User: My target is a DUF45 domain-containing protein: MIATTEEQHLLEKWQKKLCLQEWRIKLVTHLRPEEMSVSNAAGCTDWSESIKTARIEIINPACYGDRIVPFNFEKTLVHELLHLKFSFWCQDEYSVADRLMHQMIDDLARALTEGDSDED

My starting binder is a nanobody: QVQLVESGGGLVQAGGSLRLSCAASGFLVRDYNMGWYRQAPGKQRELVAAIYTDGSTGYADFVEGRFTISRGNAKNTVYLQMNSLSVEDTAVYYCATEVIFHHQQYRMYWGQGTQVTVSS

Computed backbone of the complex, before any changes:
Amino acid sequence: MIATTEEQHLLEKWQKKLCLQEWRIKLVTHLRPEEMSVSNAAGCTDWSESIKTARIEIINPACYGDRIVPFNFEKTLVHELLHLKFSFWCQDEYSVADRLMHQMIDDLARALTEGDSDED
Amino acid sequence: QVQLVESGGGLVQAGGSLRLSCAASGFLVRDYNMGWYRQAPGKQRELVAAIYTDGSTGYADFVEGRFTISRGNAKNTVYLQMNSLSVEDTAVYYCATEVIFHHQQYRMYWGQGTQVTVSS
């Protein structure tokens, strides 16, 4: 529930790498599905652009399930941080453009973390 | 509207081959991660193979090099080439995609399944 020291250091590393240091971010991890703000989500970001605050929630890996994309904490964290970089994006929730943008965010998160995740 | 339709299943002798097809509509298969799952009677559904947006692939350990997932972008179709089939491969095979929605929800879309039966 409270982010570990290692998880908090990872957040700070990626905030710097993504130029998000002005954001005050509360990171909450190892959540059960019923504790997540959004159902069926591996991660969730809720933010206020005007005061530059955000809450990032990441699911307990044991609750992730047998999904096409395997669980990776660092990739999931970077995915949520990228939502803050694209916070200006305003599209119809059900549009083709919105679905492609969300897939693009996930693809970027994977690409950015592959080099850092080479080890088991 | 996302729709997946599997075909190519059937009865085959042990050691034989089958090619499964998954025709997609409502989205382009090149833009999303795609997977094949299988479920034998009384068993949990399990991932067999995945193809990711960057073209990379992943396989379950039990595949042991016998299956190949691929994408036919012109026909908007995903394939599973299954070789060296054994009785243990008998199952209903499902095509799936995982779509990321607004607020980082993940939703799995499934085809209706195609039966593969391997006889000795």

How does it sit, numbering each chain sequentially rather than by an antibody scheme?

Advisor: The structures and effects described here all come from computational prediction, not measurement. The binder's Y37, Y52, E98 and M108 gather around the target loop containing I68. CDR1 and CDR2 meet the target helix bearing Q103 and D107, while CDR3 reaches target H79, E80 and H83 and runs alongside target V38 to N40.

User: What does the binder substitution F101->Y do in the first round?

Advisor: F101 in CDR3 rests against target R99. The substitution is predicted to be neutral, so the starting design remains the incumbent. Tyrosine keeps that contact and adds target Y94, apparently to little effect.

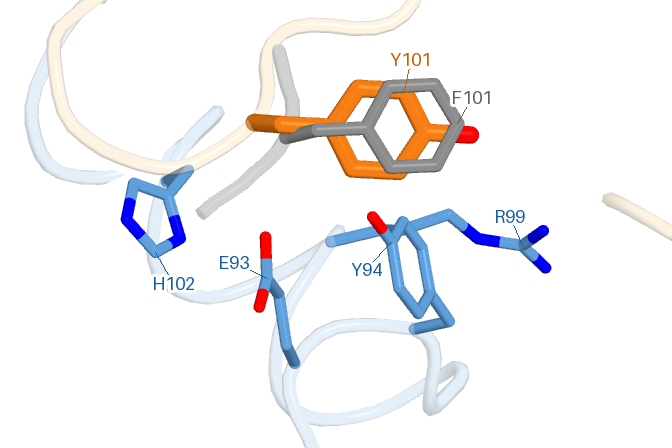
F101->Y near target Y94 and R99, with the old side chain gray, the new one orange and target residues blue. Only one of the repeated predictions is pictured each time, with dashes for its possible hydrogen bonds; the description keeps to bonds found in a majority of the models.

User: What about G35->L with T97->Y?

Advisor: Both original residues graze target I68. The pair is predicted to weaken binding greatly and is dropped. No reliable pose emerges; the added bulk may crowd the target loop or disturb the nanobody's fold.

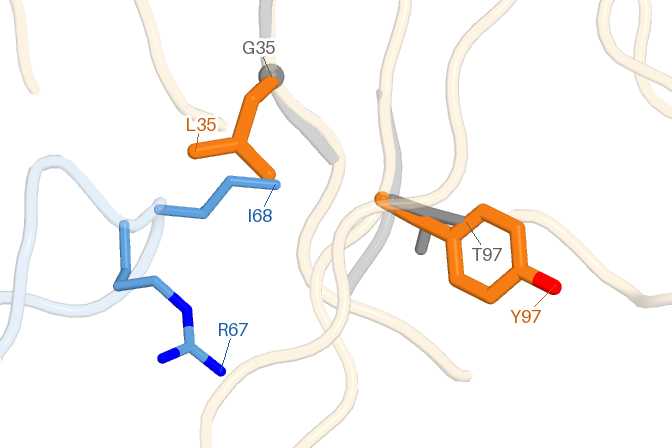
G35->L and T97->Y overlaid on the earlier pose, beside target R67 and I68.

User: And E98->D?

Advisor: E98 in CDR3 forms a salt bridge with target R67 and a hydrogen bond to the target's I68 backbone. Aspartate underperforms in silico, so glutamate stays. The variant's placement is uncertain, but since the charge is preserved, reach probably matters.

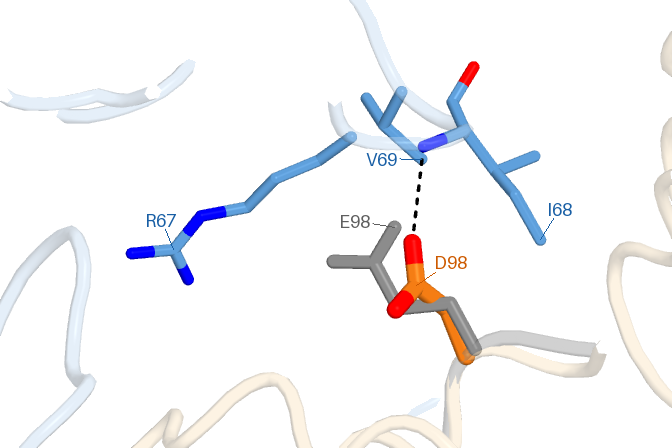
E98->D beside target R67, I68 and V69.

User: How about N33->P with D54->L?

Advisor: N33 in CDR1 brushes target I68, V69 and Q103, while D54 in CDR2 lies near the similarly charged target E114. The pair is predicted to strengthen binding and becomes the incumbent. P33 packs against the residues asparagine only brushed, and L54 lightly meets target D107 and A111. Binder Y52 also gains target P70, and binder E98 gains target V69. Snugger packing, less repulsion or both could be responsible.

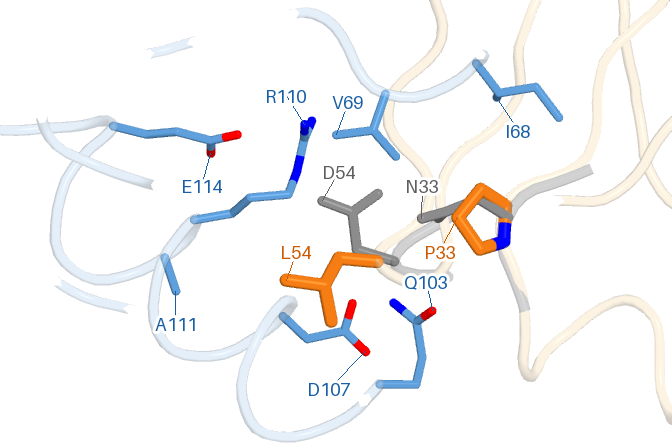
N33->P and D54->L among target I68, V69, Q103, D107 and E114.

User: What happens with E98->I and I100->N?

Advisor: E98 holds target R67 through V69, and I100 lies against target H102 and D106. This round is predicted to be very harmful, so the incumbent stands. The pose is unresolved, plausibly because one substitution removes a charged anchor and the other a hydrophobic contact.

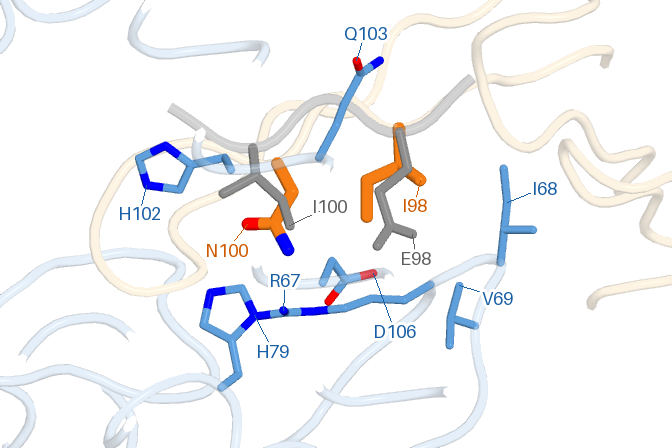
E98->I and I100->N with target R67, I68, H102 and D106.

User: And I100->T with Y106->K?

Advisor: I100 meets target H102 and D106; Y106 pairs backbones with target N40 and leans on target R67. The variant underperforms badly in silico and is discarded. It has no dependable pose. Threonine offers less nonpolar surface, and lysine may repel target R67.

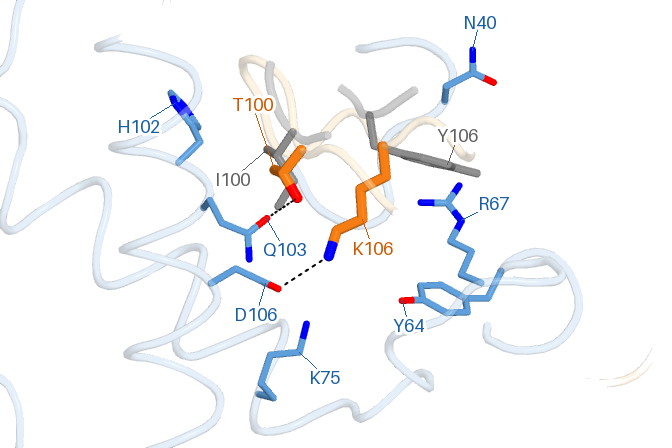
I100->T and Y106->K near target N40, R67, H102 and D106.

User: What of G35->S with Y106->F?

Advisor: G35 skims target I68, and Y106 contacts target N40 and R67. Predicted binding weakens sharply, leaving the incumbent in place. With no trustworthy pose, it is unclear whether the added side chain or the lost hydroxyl matters more.

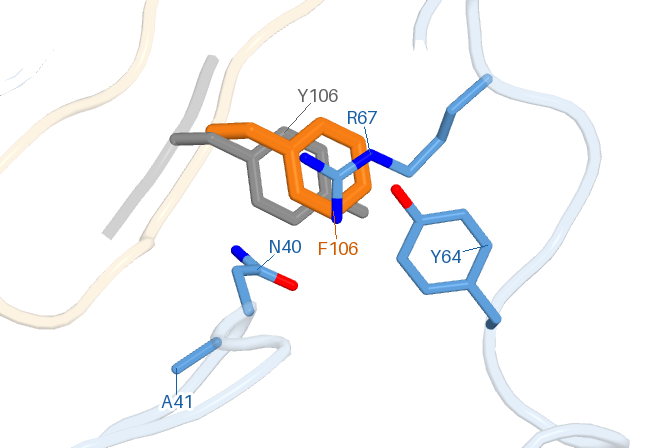
Y106->F beside target N40, Y64 and R67.

User: Suppose we combine L54->A and Y106->E?

Advisor: L54 just reaches target D107 and A111, while Y106 sits against target N40 and R67. The combination is predicted to be very harmful and is not kept. Its placement is uncertain; perhaps a negative charge cannot replace the ring's packing, even beside arginine.

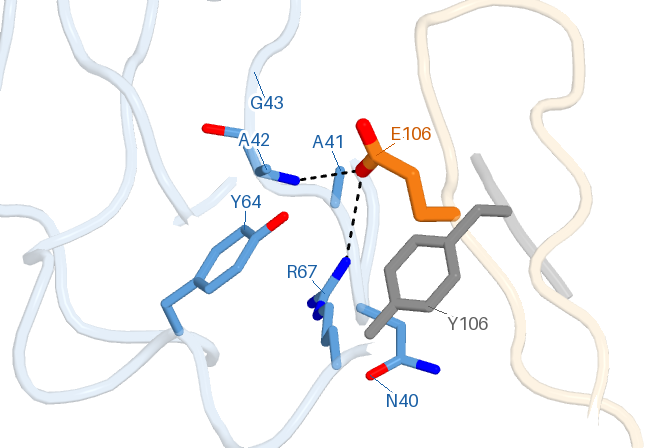
Y106->E near target N40, Y64 and R67.

User: What do T53->Y and A96->Y do?

Advisor: T53 touches target Q103 and hydrogen-bonds to target D107; A96 grazes target I68. They greatly underperform the incumbent in silico. No clear pose forms, possibly because the rings overfill these sites and threonine's hydrogen bond is lost.

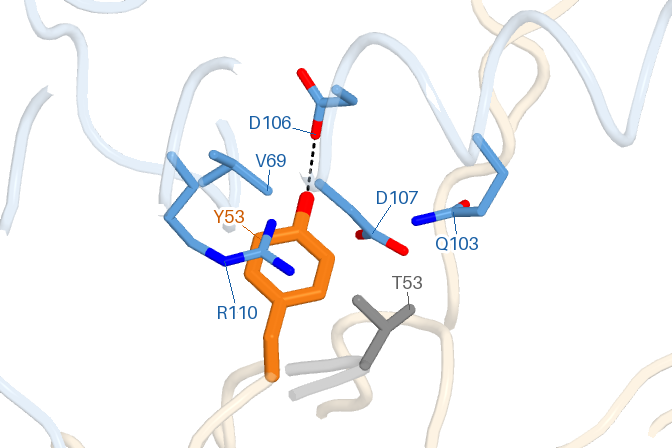
T53->Y beside target Q103, D107 and R110.

User: And G35->Y with I100->W?

Advisor: G35 has marginal contact with target I68, and I100 nestles against target H102 and D106. The pair is predicted to weaken binding severely and is dropped. The model cannot place it reliably; crowding at either position is plausible.

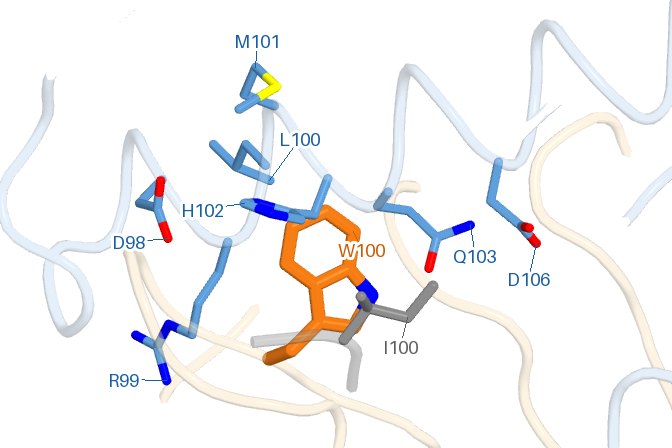
I100->W overlaid on the earlier pose, near target H102, Q103 and D106.

User: How about V99->I with Q104->N?

Advisor: V99 touches target R99. Q104 lies against target G43 and hydrogen-bonds to target H79 and H83. The pair outperforms in silico and becomes the incumbent. I99 retains its contact, while N104 hydrogen-bonds to the target's H79, E80, H83 and G43 backbone. The backbone of binder H102 also gains a hydrogen bond to target D98. The shorter amide may fit this polar site better, though isoleucine could contribute too.

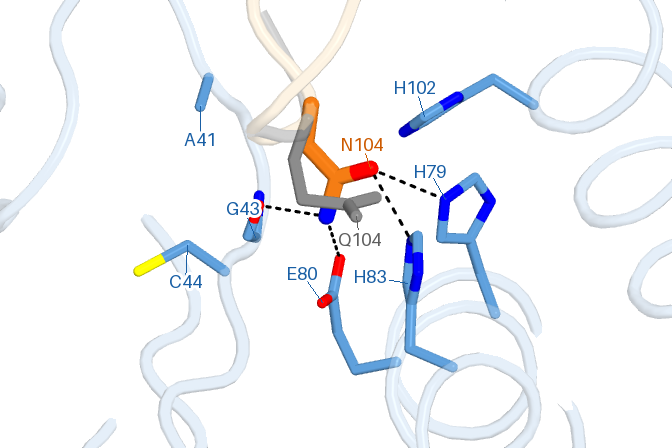
Q104->N among target G43, H79, E80 and H83.

User: What does A96->S do?

Advisor: A96 only brushes target I68. Serine is predicted to be harmless but brings no gain, so alanine stays. The contact remains just as faint, suggesting that either small residue fits.

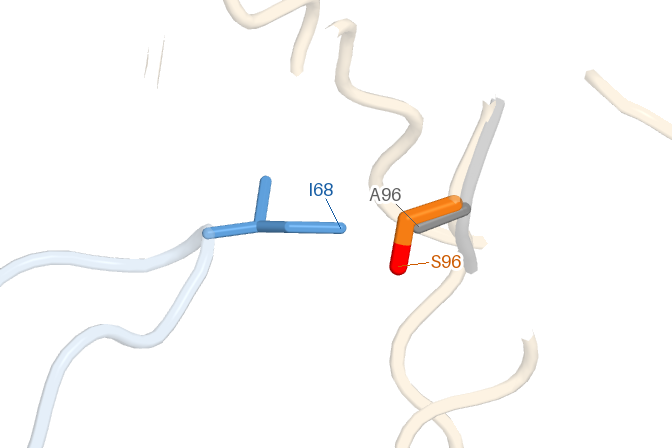
A96->S beside target I68.

User: And Y32->D with Y52->K?

Advisor: Y32 rests on target R99 and Q103. Y52 covers target I68 through P70 and R110, hydrogen-bonding to the I68 backbone. This round is predicted to be very harmful, and both tyrosines stay. The pose is undetermined; lost aromatic packing and a lysine near target R110 are possible causes.

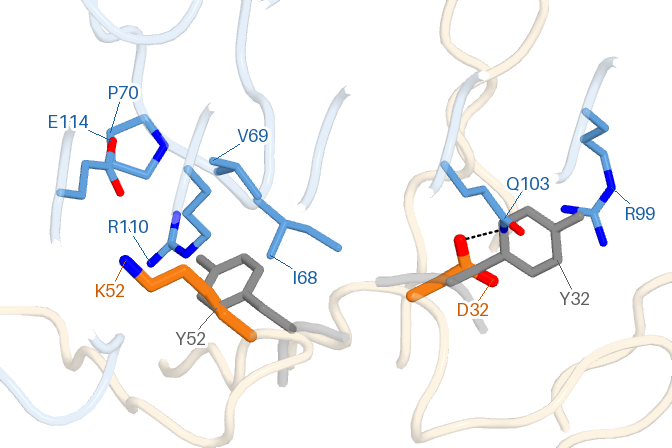
Y32->D and Y52->K with target I68, P70, R99, Q103 and R110.

User: What about H102->Y with Y106->W?

Advisor: Binder H102 touches target E93 and hydrogen-bonds to target D98 through both backbone and side chain; Y106 meets target N40 and R67. The variant underperforms the incumbent in silico. Y102 gains target Y94 but loses the side-chain bond, while W106 adds target A41 and another hydrogen bond to target N40. The lost bond may outweigh these gains, but neither substitution is tested alone.

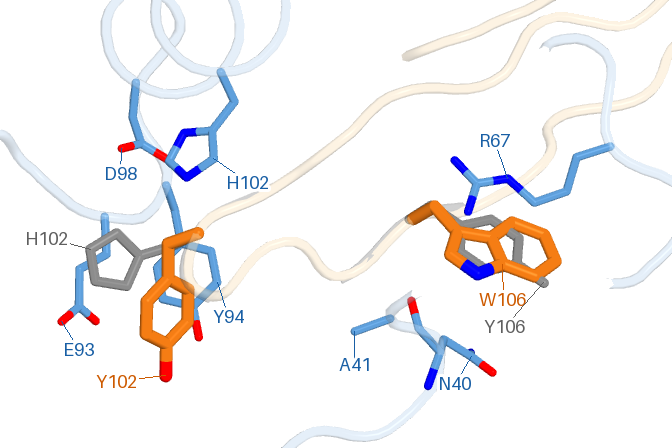
H102->Y and Y106->W near target N40, A41, Y94 and D98.

User: And G35->I with F101->W?

Advisor: G35 skims target I68, and F101 leans on target R99. Binding is predicted to weaken greatly, so neither is kept. No credible pose results. Every variant replacing G35 fares this way, hinting that there is little room there, although each carries another substitution.

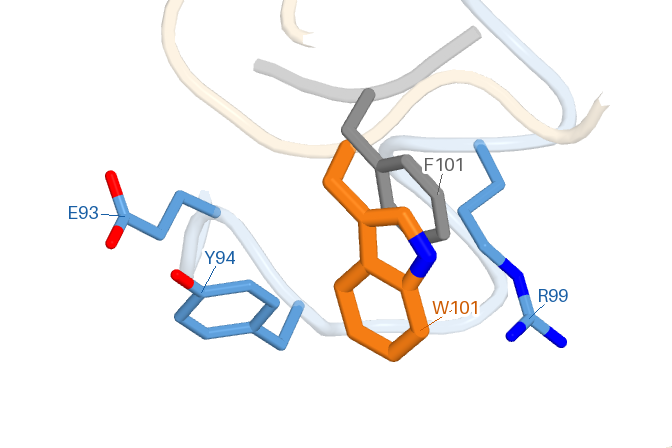
F101->W overlaid on the earlier pose, near target E93, Y94 and R99.

User: What happens with N104->D?

Advisor: N104 hydrogen-bonds to the target's H79, E80, H83 and G43 backbone. Aspartate is predicted to strengthen binding greatly, giving a new incumbent. D104 keeps the bonds to both histidines, loses the others and sits near the negative target E80. A carboxylate may partner those histidines better, but the contacts alone do not explain so large a gain.

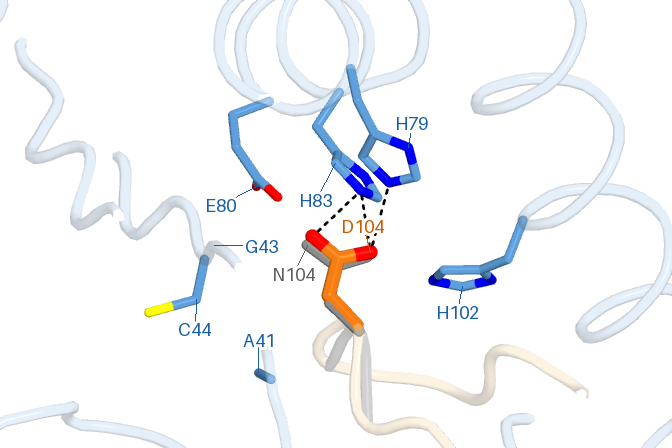
N104->D among target G43, H79, E80 and H83.

User: How about L54->D with Y106->W?

Advisor: L54 now packs against target D107, and Y106 against target N40 and R67. The pair is predicted to be harmful and is set aside. W106 again reaches target A41, and binder G26 and Y32 gain hydrogen bonds to target R99, but D54 puts negative charge back near target E114. That repulsion, the bulkier ring or both may be the cost.

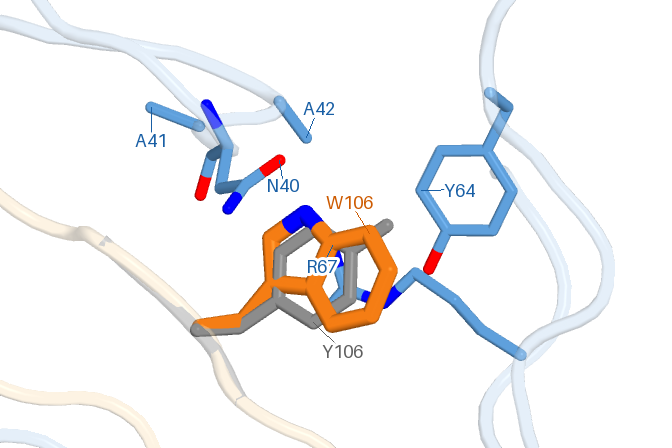
Y106->W beside target N40, A41 and R67.

User: And F101->Y on this incumbent?

Advisor: F101 touches target R99, and its backbone hydrogen-bonds to target H102. Predicted binding is essentially unchanged, so phenylalanine stays. Tyrosine preserves both contacts, suggesting that its hydroxyl adds little.

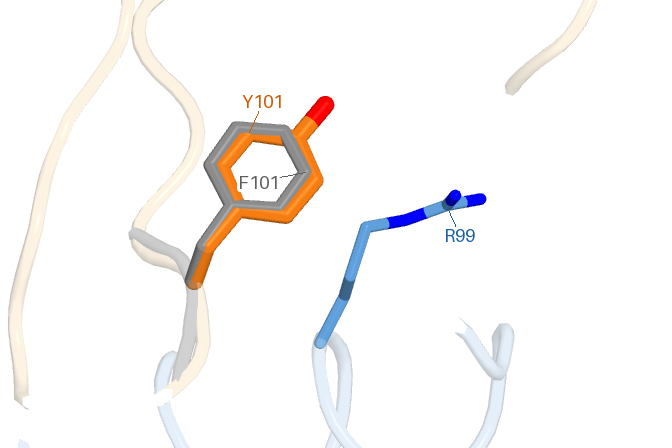
F101->Y beside target R99.

User: Which design is best overall?

Advisor: The one carrying N33->P, D54->L, V99->I and Q104->D, the last by way of asparagine. It far outperforms the start in silico, with a confidently modelled interface: QVQLVESGGGLVQAGGSLRLSCAASGFLVRDYPMGWYRQAPGKQRELVAAIYTLGSTGYADFVEGRFTISRGNAKNTVYLQMNSLSVEDTAVYYCATEIIFHHDQYRMYWGQGTQVTVSS

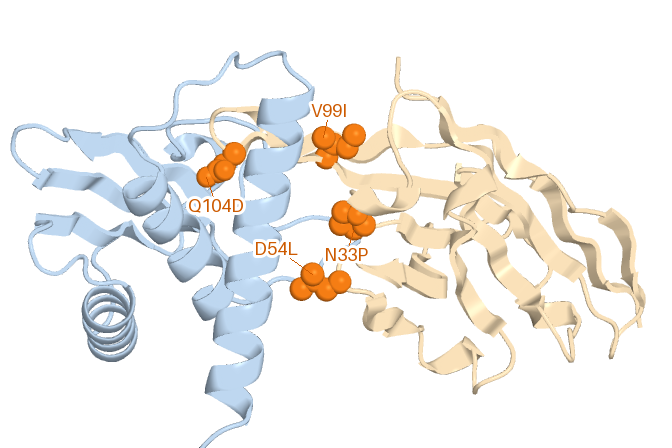
The final complex, with the target pale blue, the binder pale orange and side chains that differ from the start as orange spheres.

User: What does this target want from a binder?

Advisor: The predictions most clearly favor aspartate at binder position 104, facing target H79 and H83, and glutamate's reach at 98, bridging to target R67 and the neighboring backbone.

Evidence from paired substitutions is less certain. It favors binder P33 and Y52 against the target's I68 loop, and Y106 between target N40 and R67. Along the target helix from D98 to D107, it favors the binder's aromatic Y32, hydrogen-bonding T53 and H102, and aliphatic L54, I99 and I100. Binder position 101 accepts phenylalanine or tyrosine, and 96 alanine or serine.

The predictions argue against shortening binder E98 and, more tentatively, against replacing G35, I100 or Y106, adding bulk at 53, 96 or 97, charging 32 or 52, or placing an acid near target E114. Extra contacts alone do not ensure stronger predicted binding.